Minibinder variants against a bacterial hypoxanthine phosphoribosyltransferase

The target is a bacterial hypoxanthine phosphoribosyltransferase.

Target sequence: MKEIESILYTEEVIKEKCYELGKKISEDYSGELLVVGILKGAVPFMAELIKRIDLPIIIDFMDVSSYEGTTTSGEVRILKDLEFRVEGRDVLIVEDIIDTGLTLSYLTEVIKKRGAKSVEICSMLTKPKRRKVYVNAKYVGFEIDDKFVVGYGMDYNEKYRNLPYVGILSESVYK

Starting minibinder sequence: SMTPEETKELIVDTGNKASKFDNKQMLDFIDMLEELLREETDEETKAFIAENLRLVRSDAEFRMAQ

All structures and binding effects described here are predicted by computation, and none has been measured experimentally.

The first variant carries L55→M in the binder's third helix, where the leucine rests against target S105, E109, V133 and Y134. It is predicted to bind worse than the starting design. Methionine still reaches S105, V133 and Y134 but loses E109, which suggests that a flexible, unbranched chain fills this spot less well than leucine. The starting design remains the running best.

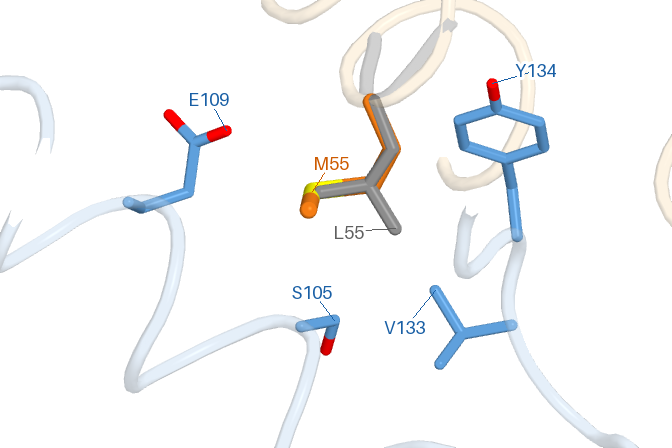
L55→M beside target S105, E109, V133 and Y134, with the old side chain in gray, the new one in orange and target residues in blue. These views use one predicted model apiece and draw its polar contacts as dashes; a bond that most other predictions lack is treated as absent in the text.

In the binder's first helix, E9→A replaces a glutamate that has no lasting contact with the target. Predicted affinity is essentially unchanged. Alanine does not engage the target either, so the charge at this position seems to matter little to the interface. The mutation is not kept.

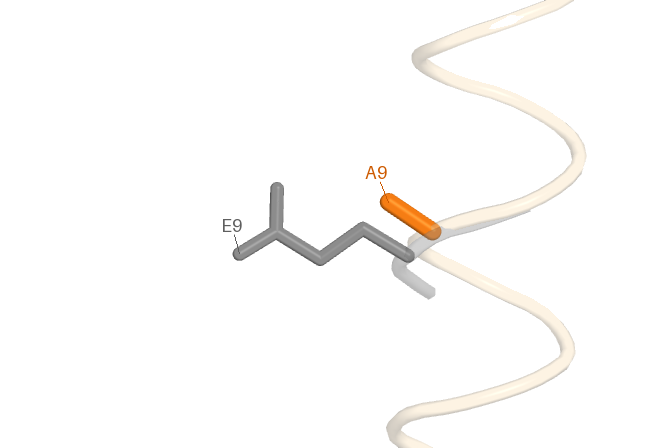
E9→A, with no target residue near enough to be drawn.

A18→Y puts a large aromatic ring in place of a first-helix alanine that touches target Y134. The predicted effect is negative. The new tyrosine finds no stable partner on the target, although binder S19 gains a backbone-to-backbone hydrogen bond with target A137 and binder R63 gains a salt bridge with target E120. The ring probably cannot fit where the methyl group sat, and the gains elsewhere do not appear to compensate.

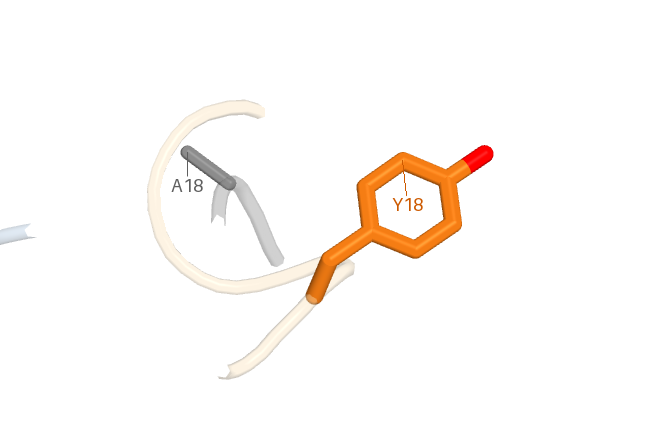
A18→Y, with the old binder overlaid on the new pose and no target residue close enough to be drawn.

L55→R brings a positive charge to the position where leucine contacts target S105, E109, V133 and Y134. This mutation is expected to reduce affinity. Arginine hydrogen-bonds to S105 and stays against V133 and Y134, but it forms no salt bridge with E109 and loses that contact. Since methionine also loses E109, the compact shape of leucine may be what suits the site.

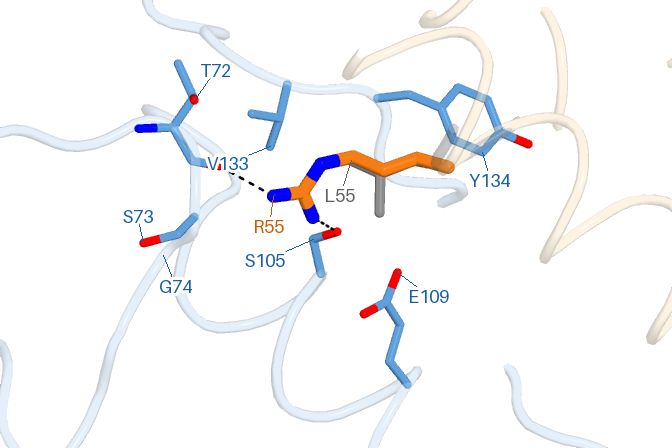
L55→R among target residues including S105, E109, V133 and Y134.

D59→W replaces a third-helix aspartate that forms a salt bridge with target K112, hydrogen-bonds to target Y134 and N136, and also lies against Y134. The variant is predicted to bind worse. Tryptophan leans on Y134 and N136 but makes none of those polar interactions, while binder S58 picks up a hydrogen bond to K112. A broad ring seems a poor substitute for a small carboxylate that can serve several polar partners at once.

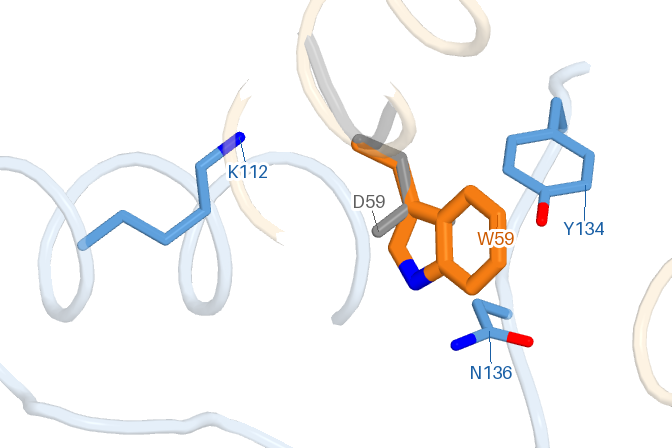
D59→W with target K112, Y134 and N136.

The next variant combines S19→D in the first helix with L55→F in the third. The serine has a backbone hydrogen bond to target N136 and touches target K138, while the leucine lies against target S105, E109, V133 and Y134. Together, the mutations are expected to reduce affinity. D19 keeps the backbone bond but loses K138, and F55 retains all of leucine's partners. Elsewhere, binder N52 gains a hydrogen bond to the backbone of target K132, but the bonds from binder S58 to target E109 and from binder D59 to target N136 disappear. The larger ring may disturb its polar neighbours, though the two mutations cannot be judged separately. The starting design is still the running best.

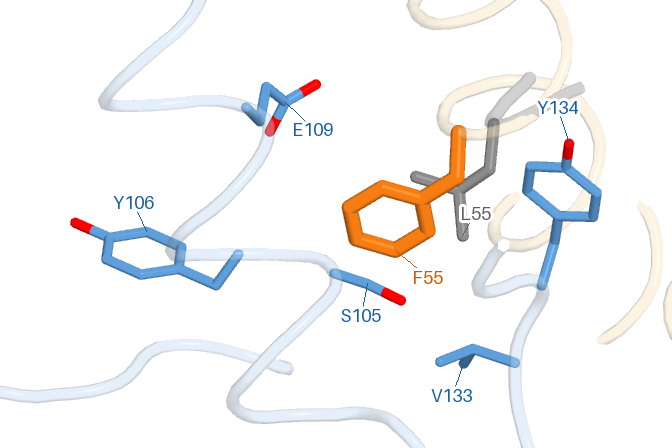
L55→F with target S105, Y106, E109, V133 and Y134.

T7→I and N52→Q also arrive together. T7, in the first helix, has no persistent target contact. N52, in the third, touches target V133 and Y134 and hydrogen-bonds to the Y134 backbone. The predicted effect is positive, and this variant becomes the running best. I7 likewise stays out of contact, and Q52 keeps the backbone bond and the V133 contact while giving up the packing against Y134. Binder V12 now reaches target K132 and binder S58 hydrogen-bonds to target K112, whereas binder L55 draws away from target S105 and Y134. The longer amide may let the helices settle differently while preserving the backbone bond, but isoleucine could also help through the binder's own fold, so neither mutation can take the credit alone.

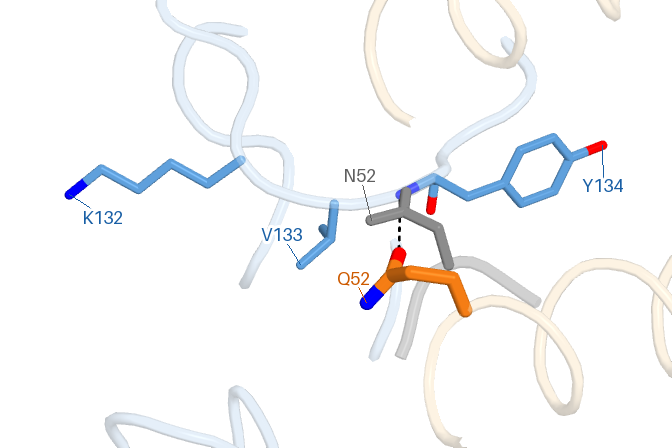
N52→Q with target K132, V133 and Y134.

On this new background, F48→Y adds a hydroxyl to a third-helix ring that only grazes target K132. The variant is predicted to bind better. Y48 forms a hydrogen bond to the K132 backbone, probably turning a marginal contact into a specific one with little added bulk. The running best now carries I7, Y48 and Q52.

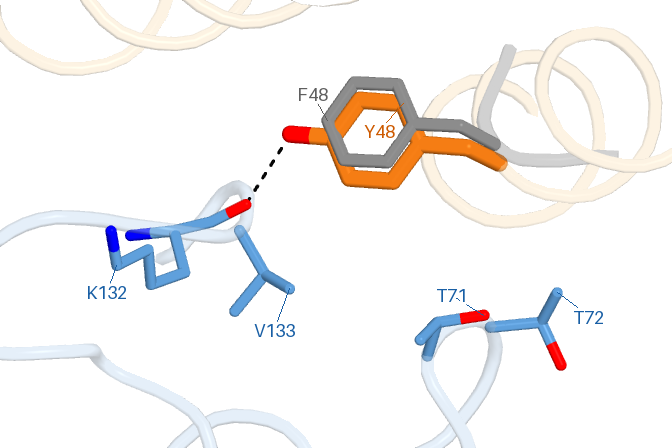
F48→Y with target T71, T72, K132 and V133.

V12→K and S19→E place two charged side chains on the first helix. The valine sits against target R131 and K132, and in the running best the serine only brushes target N136 and A137. The predicted effect is strongly negative. K12 stays against R131 and hydrogen-bonds to the backbone of target K129 but loses K132, while E19 remains as loosely engaged as the serine. The binder shifts on the target, and the hydrogen bonds from binder S58 to target K112 and from binder D59 to target N136 are lost. A lysine beside the positively charged R131 and K132 is a plausible cause, although the glutamate may contribute. Neither mutation is kept.

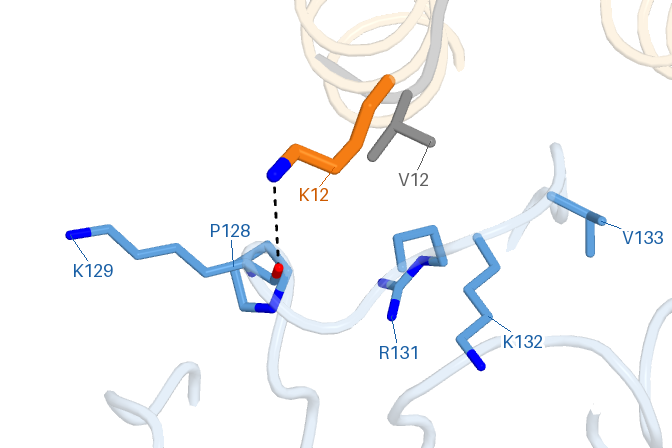
V12→K with target P128, K129, R131, K132 and V133.

V12→L exchanges the same valine, with its contacts to target R131 and K132, for a larger hydrophobic residue. This is expected to enhance affinity. Leucine holds both contacts and extends to target V133, and binder S19 regains its backbone hydrogen bond to target N136. Arginine and lysine have long hydrocarbon stems beneath their charged tips, and leucine probably covers more of the nonpolar surface they form with V133. L12 joins the running best.

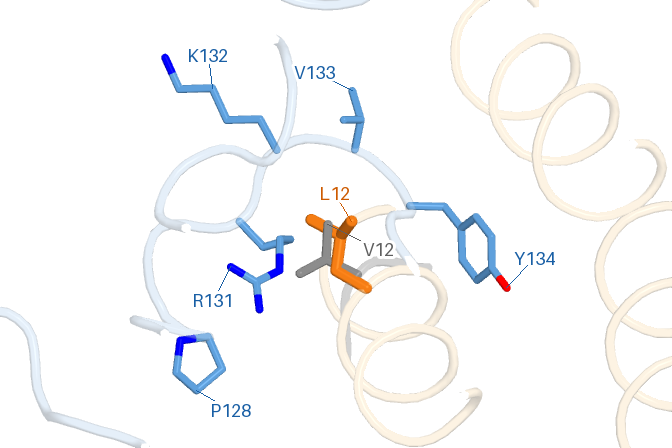
V12→L with target P128, R131, K132, V133 and Y134.

E51→D shortens an acidic third-helix residue that makes only glancing contact with target T72 and S73. The predicted effect is neutral. Aspartate settles against T72, while the salt bridge between binder R54 and target E109 is lost. The gain and loss may cancel, or both may be minor. The running best keeps E51.

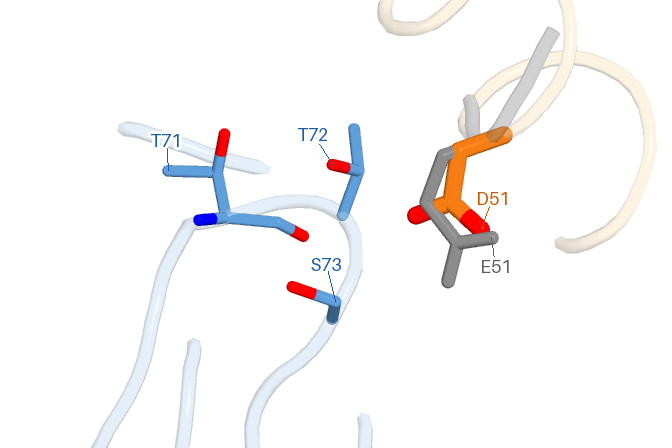
E51→D with target T71, T72 and S73.

Another variant pairs L12→N with R63→Y. The leucine covers target R131, K132 and V133, and the arginine, near the end of the third helix, forms a salt bridge with target E120. This variant is predicted to bind far worse. N12 touches R131 and hydrogen-bonds to its backbone but no longer reaches K132 or V133. Y63 replaces the salt bridge with hydrogen bonds to E120 and the backbone of target V119, and binder D59 gains a salt bridge with target K112. The new polar contacts apparently cannot make up for the lost hydrophobic packing, the lost charge pair with E120, or both.

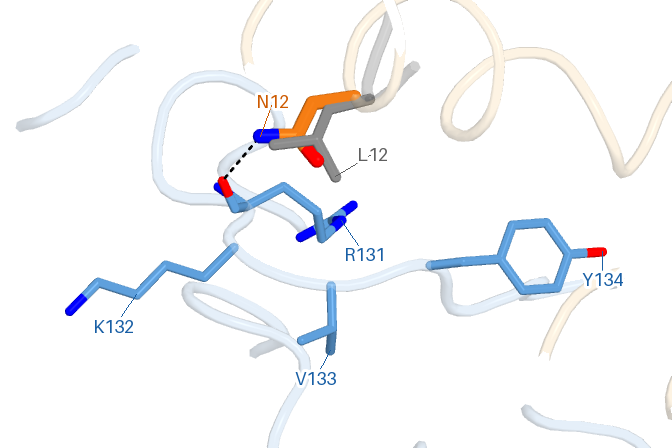
L12→N with target R131, K132, V133 and Y134.

D59→N removes a charge while keeping nearly the same shape. In the running best, the aspartate hydrogen-bonds to target Y134 and N136 and rests on Y134. The mutation is expected to reduce affinity. Asparagine touches both residues but keeps only the hydrogen bond to Y134. In the first helix, binder A18 loses its contact with Y134 and binder S19 loses its backbone bond to N136. A carboxylate accepts hydrogen bonds through both oxygens, which may be how aspartate holds both target residues in a position that also suits the first helix.

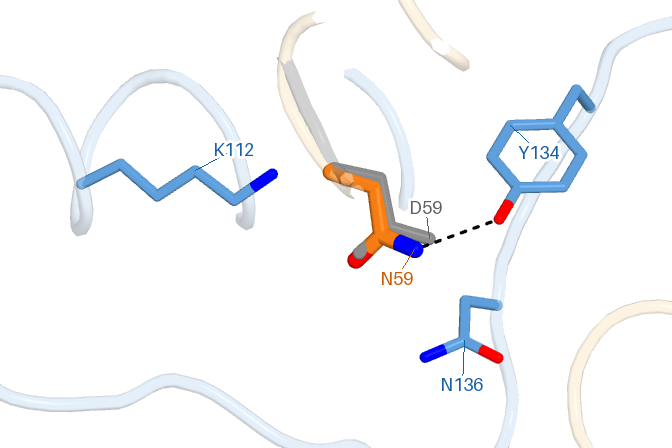
D59→N with target K112, Y134 and N136.

D59→Q substitutes a longer neutral amide for the same aspartate, the hydrogen-bond partner of target Y134 and N136. Here too the predicted effect is negative. Glutamine hydrogen-bonds to target K112 and merely touches Y134 and N136, and binder A18 and S19 lose the same contacts as with asparagine. Tryptophan, asparagine and glutamine all give up the negative charge and the hydrogen bond to N136, so either feature or both could explain the preference for aspartate.

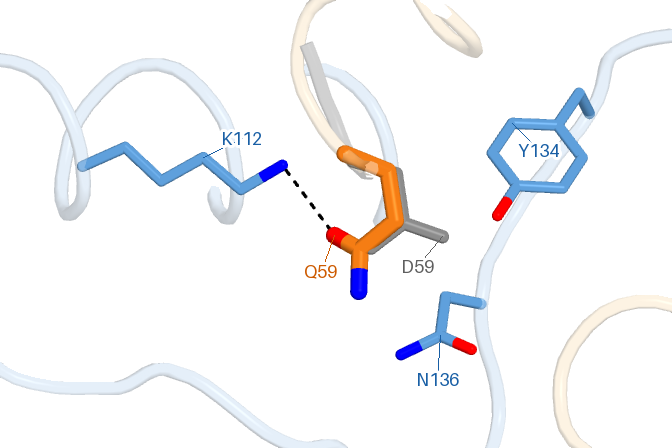
D59→Q with target K112, Y134 and N136.

F62→R replaces a third-helix ring that lies across target K112, K117, S118 and V119. A large reduction in affinity is expected. Arginine forms a salt bridge with target E120, but it abandons the ring's packing and brings its positive charge close to that of K112. Binder S19 also loses its backbone bond to target N136. Lost packing and charge repulsion probably outweigh the new salt bridge, and F62 is retained.

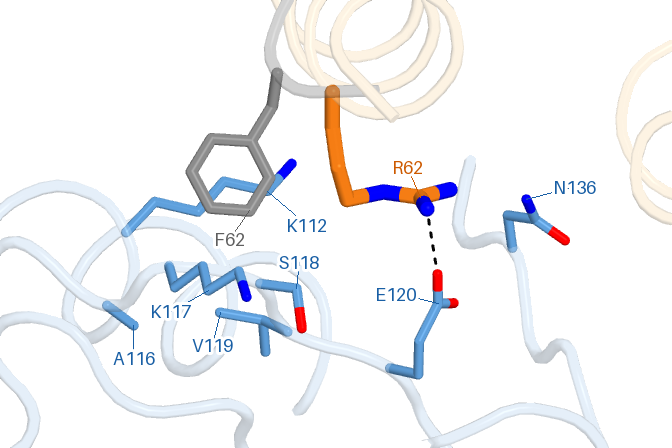
F62→R among target residues including K112, K117, S118, V119 and E120.

A18→M lengthens the small first-helix side chain that sits against target Y134. The variant is predicted to bind much worse, leaving the running best unchanged. Methionine still touches Y134, and binder D59 gains a salt bridge with target K112, so the contacts do not explain the result. Because tyrosine is also unfavourable here, a reasonable inference is that the position has room for only a small residue.

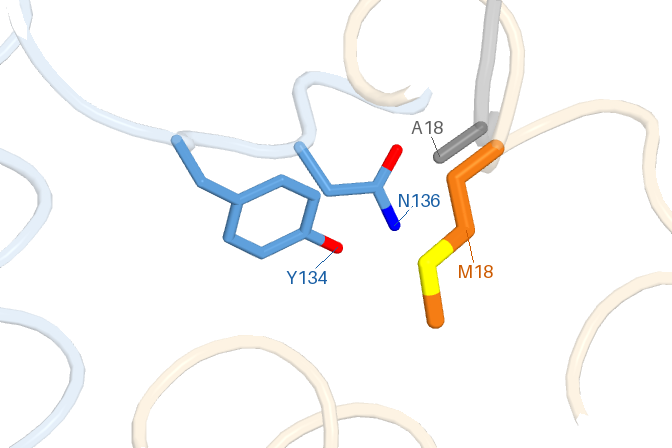
A18→M with target Y134 and N136.

The best design overall carries T7→I, V12→L, F48→Y and N52→Q. It is predicted to bind far better than the starting design, and its interface is modelled with confidence.

Final minibinder sequence: SMTPEEIKELILDTGNKASKFDNKQMLDFIDMLEELLREETDEETKAYIAEQLRLVRSDAEFRMAQ

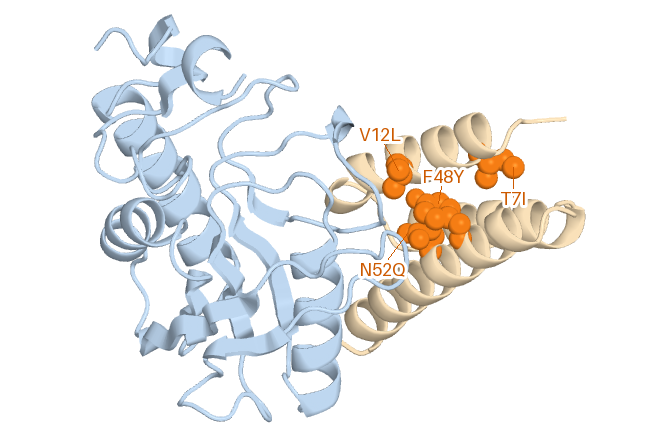
The whole final complex, with the target in pale blue, the binder in pale orange and the side chains that differ from the start as orange spheres.

The predictions favor a binder that follows the target's loop from R131 to N136 with well-fitted nonpolar side chains and hydrogen bonds to the loop's backbone. Leucine is the best of the residues tried at binder position 12, where it spans target R131, K132 and V133. Tyrosine at position 48 bonds to the backbone of target K132. Glutamine at position 52 bonds to the backbone of target Y134, though its advantage is seen only together with binder I7. Target Y134 is surrounded by binder A18, F29, V56 and D59. Here the predictions favor a small residue at position 18 and aspartate at position 59, which bonds to both Y134 and N136. Binder F29 and V56 are untested, as is binder N16, which hydrogen-bonds to target R131.

Along the rest of the third helix, the predictions favor leucine at position 55 against target E109 and phenylalanine at position 62 over target K112 and K117 to V119. Polar contacts flank them in the final model, from binder R54 and S58 to target E109, from S58 to target K112, and from binder R63 to target E120, although none of these binder residues is mutated on its own. The changes to avoid for predicted affinity are bulk at position 18, methionine or arginine at 55, a neutral replacement for aspartate at 59, and arginine at 62. Lysine or asparagine at 12, an acidic residue at 19, phenylalanine at 55 and tyrosine at 63 are also suspect, but that evidence comes only from paired mutations. Overall, the predictions favor adding a contact while preserving the existing ones over trading established packing for a new hydrogen bond or salt bridge.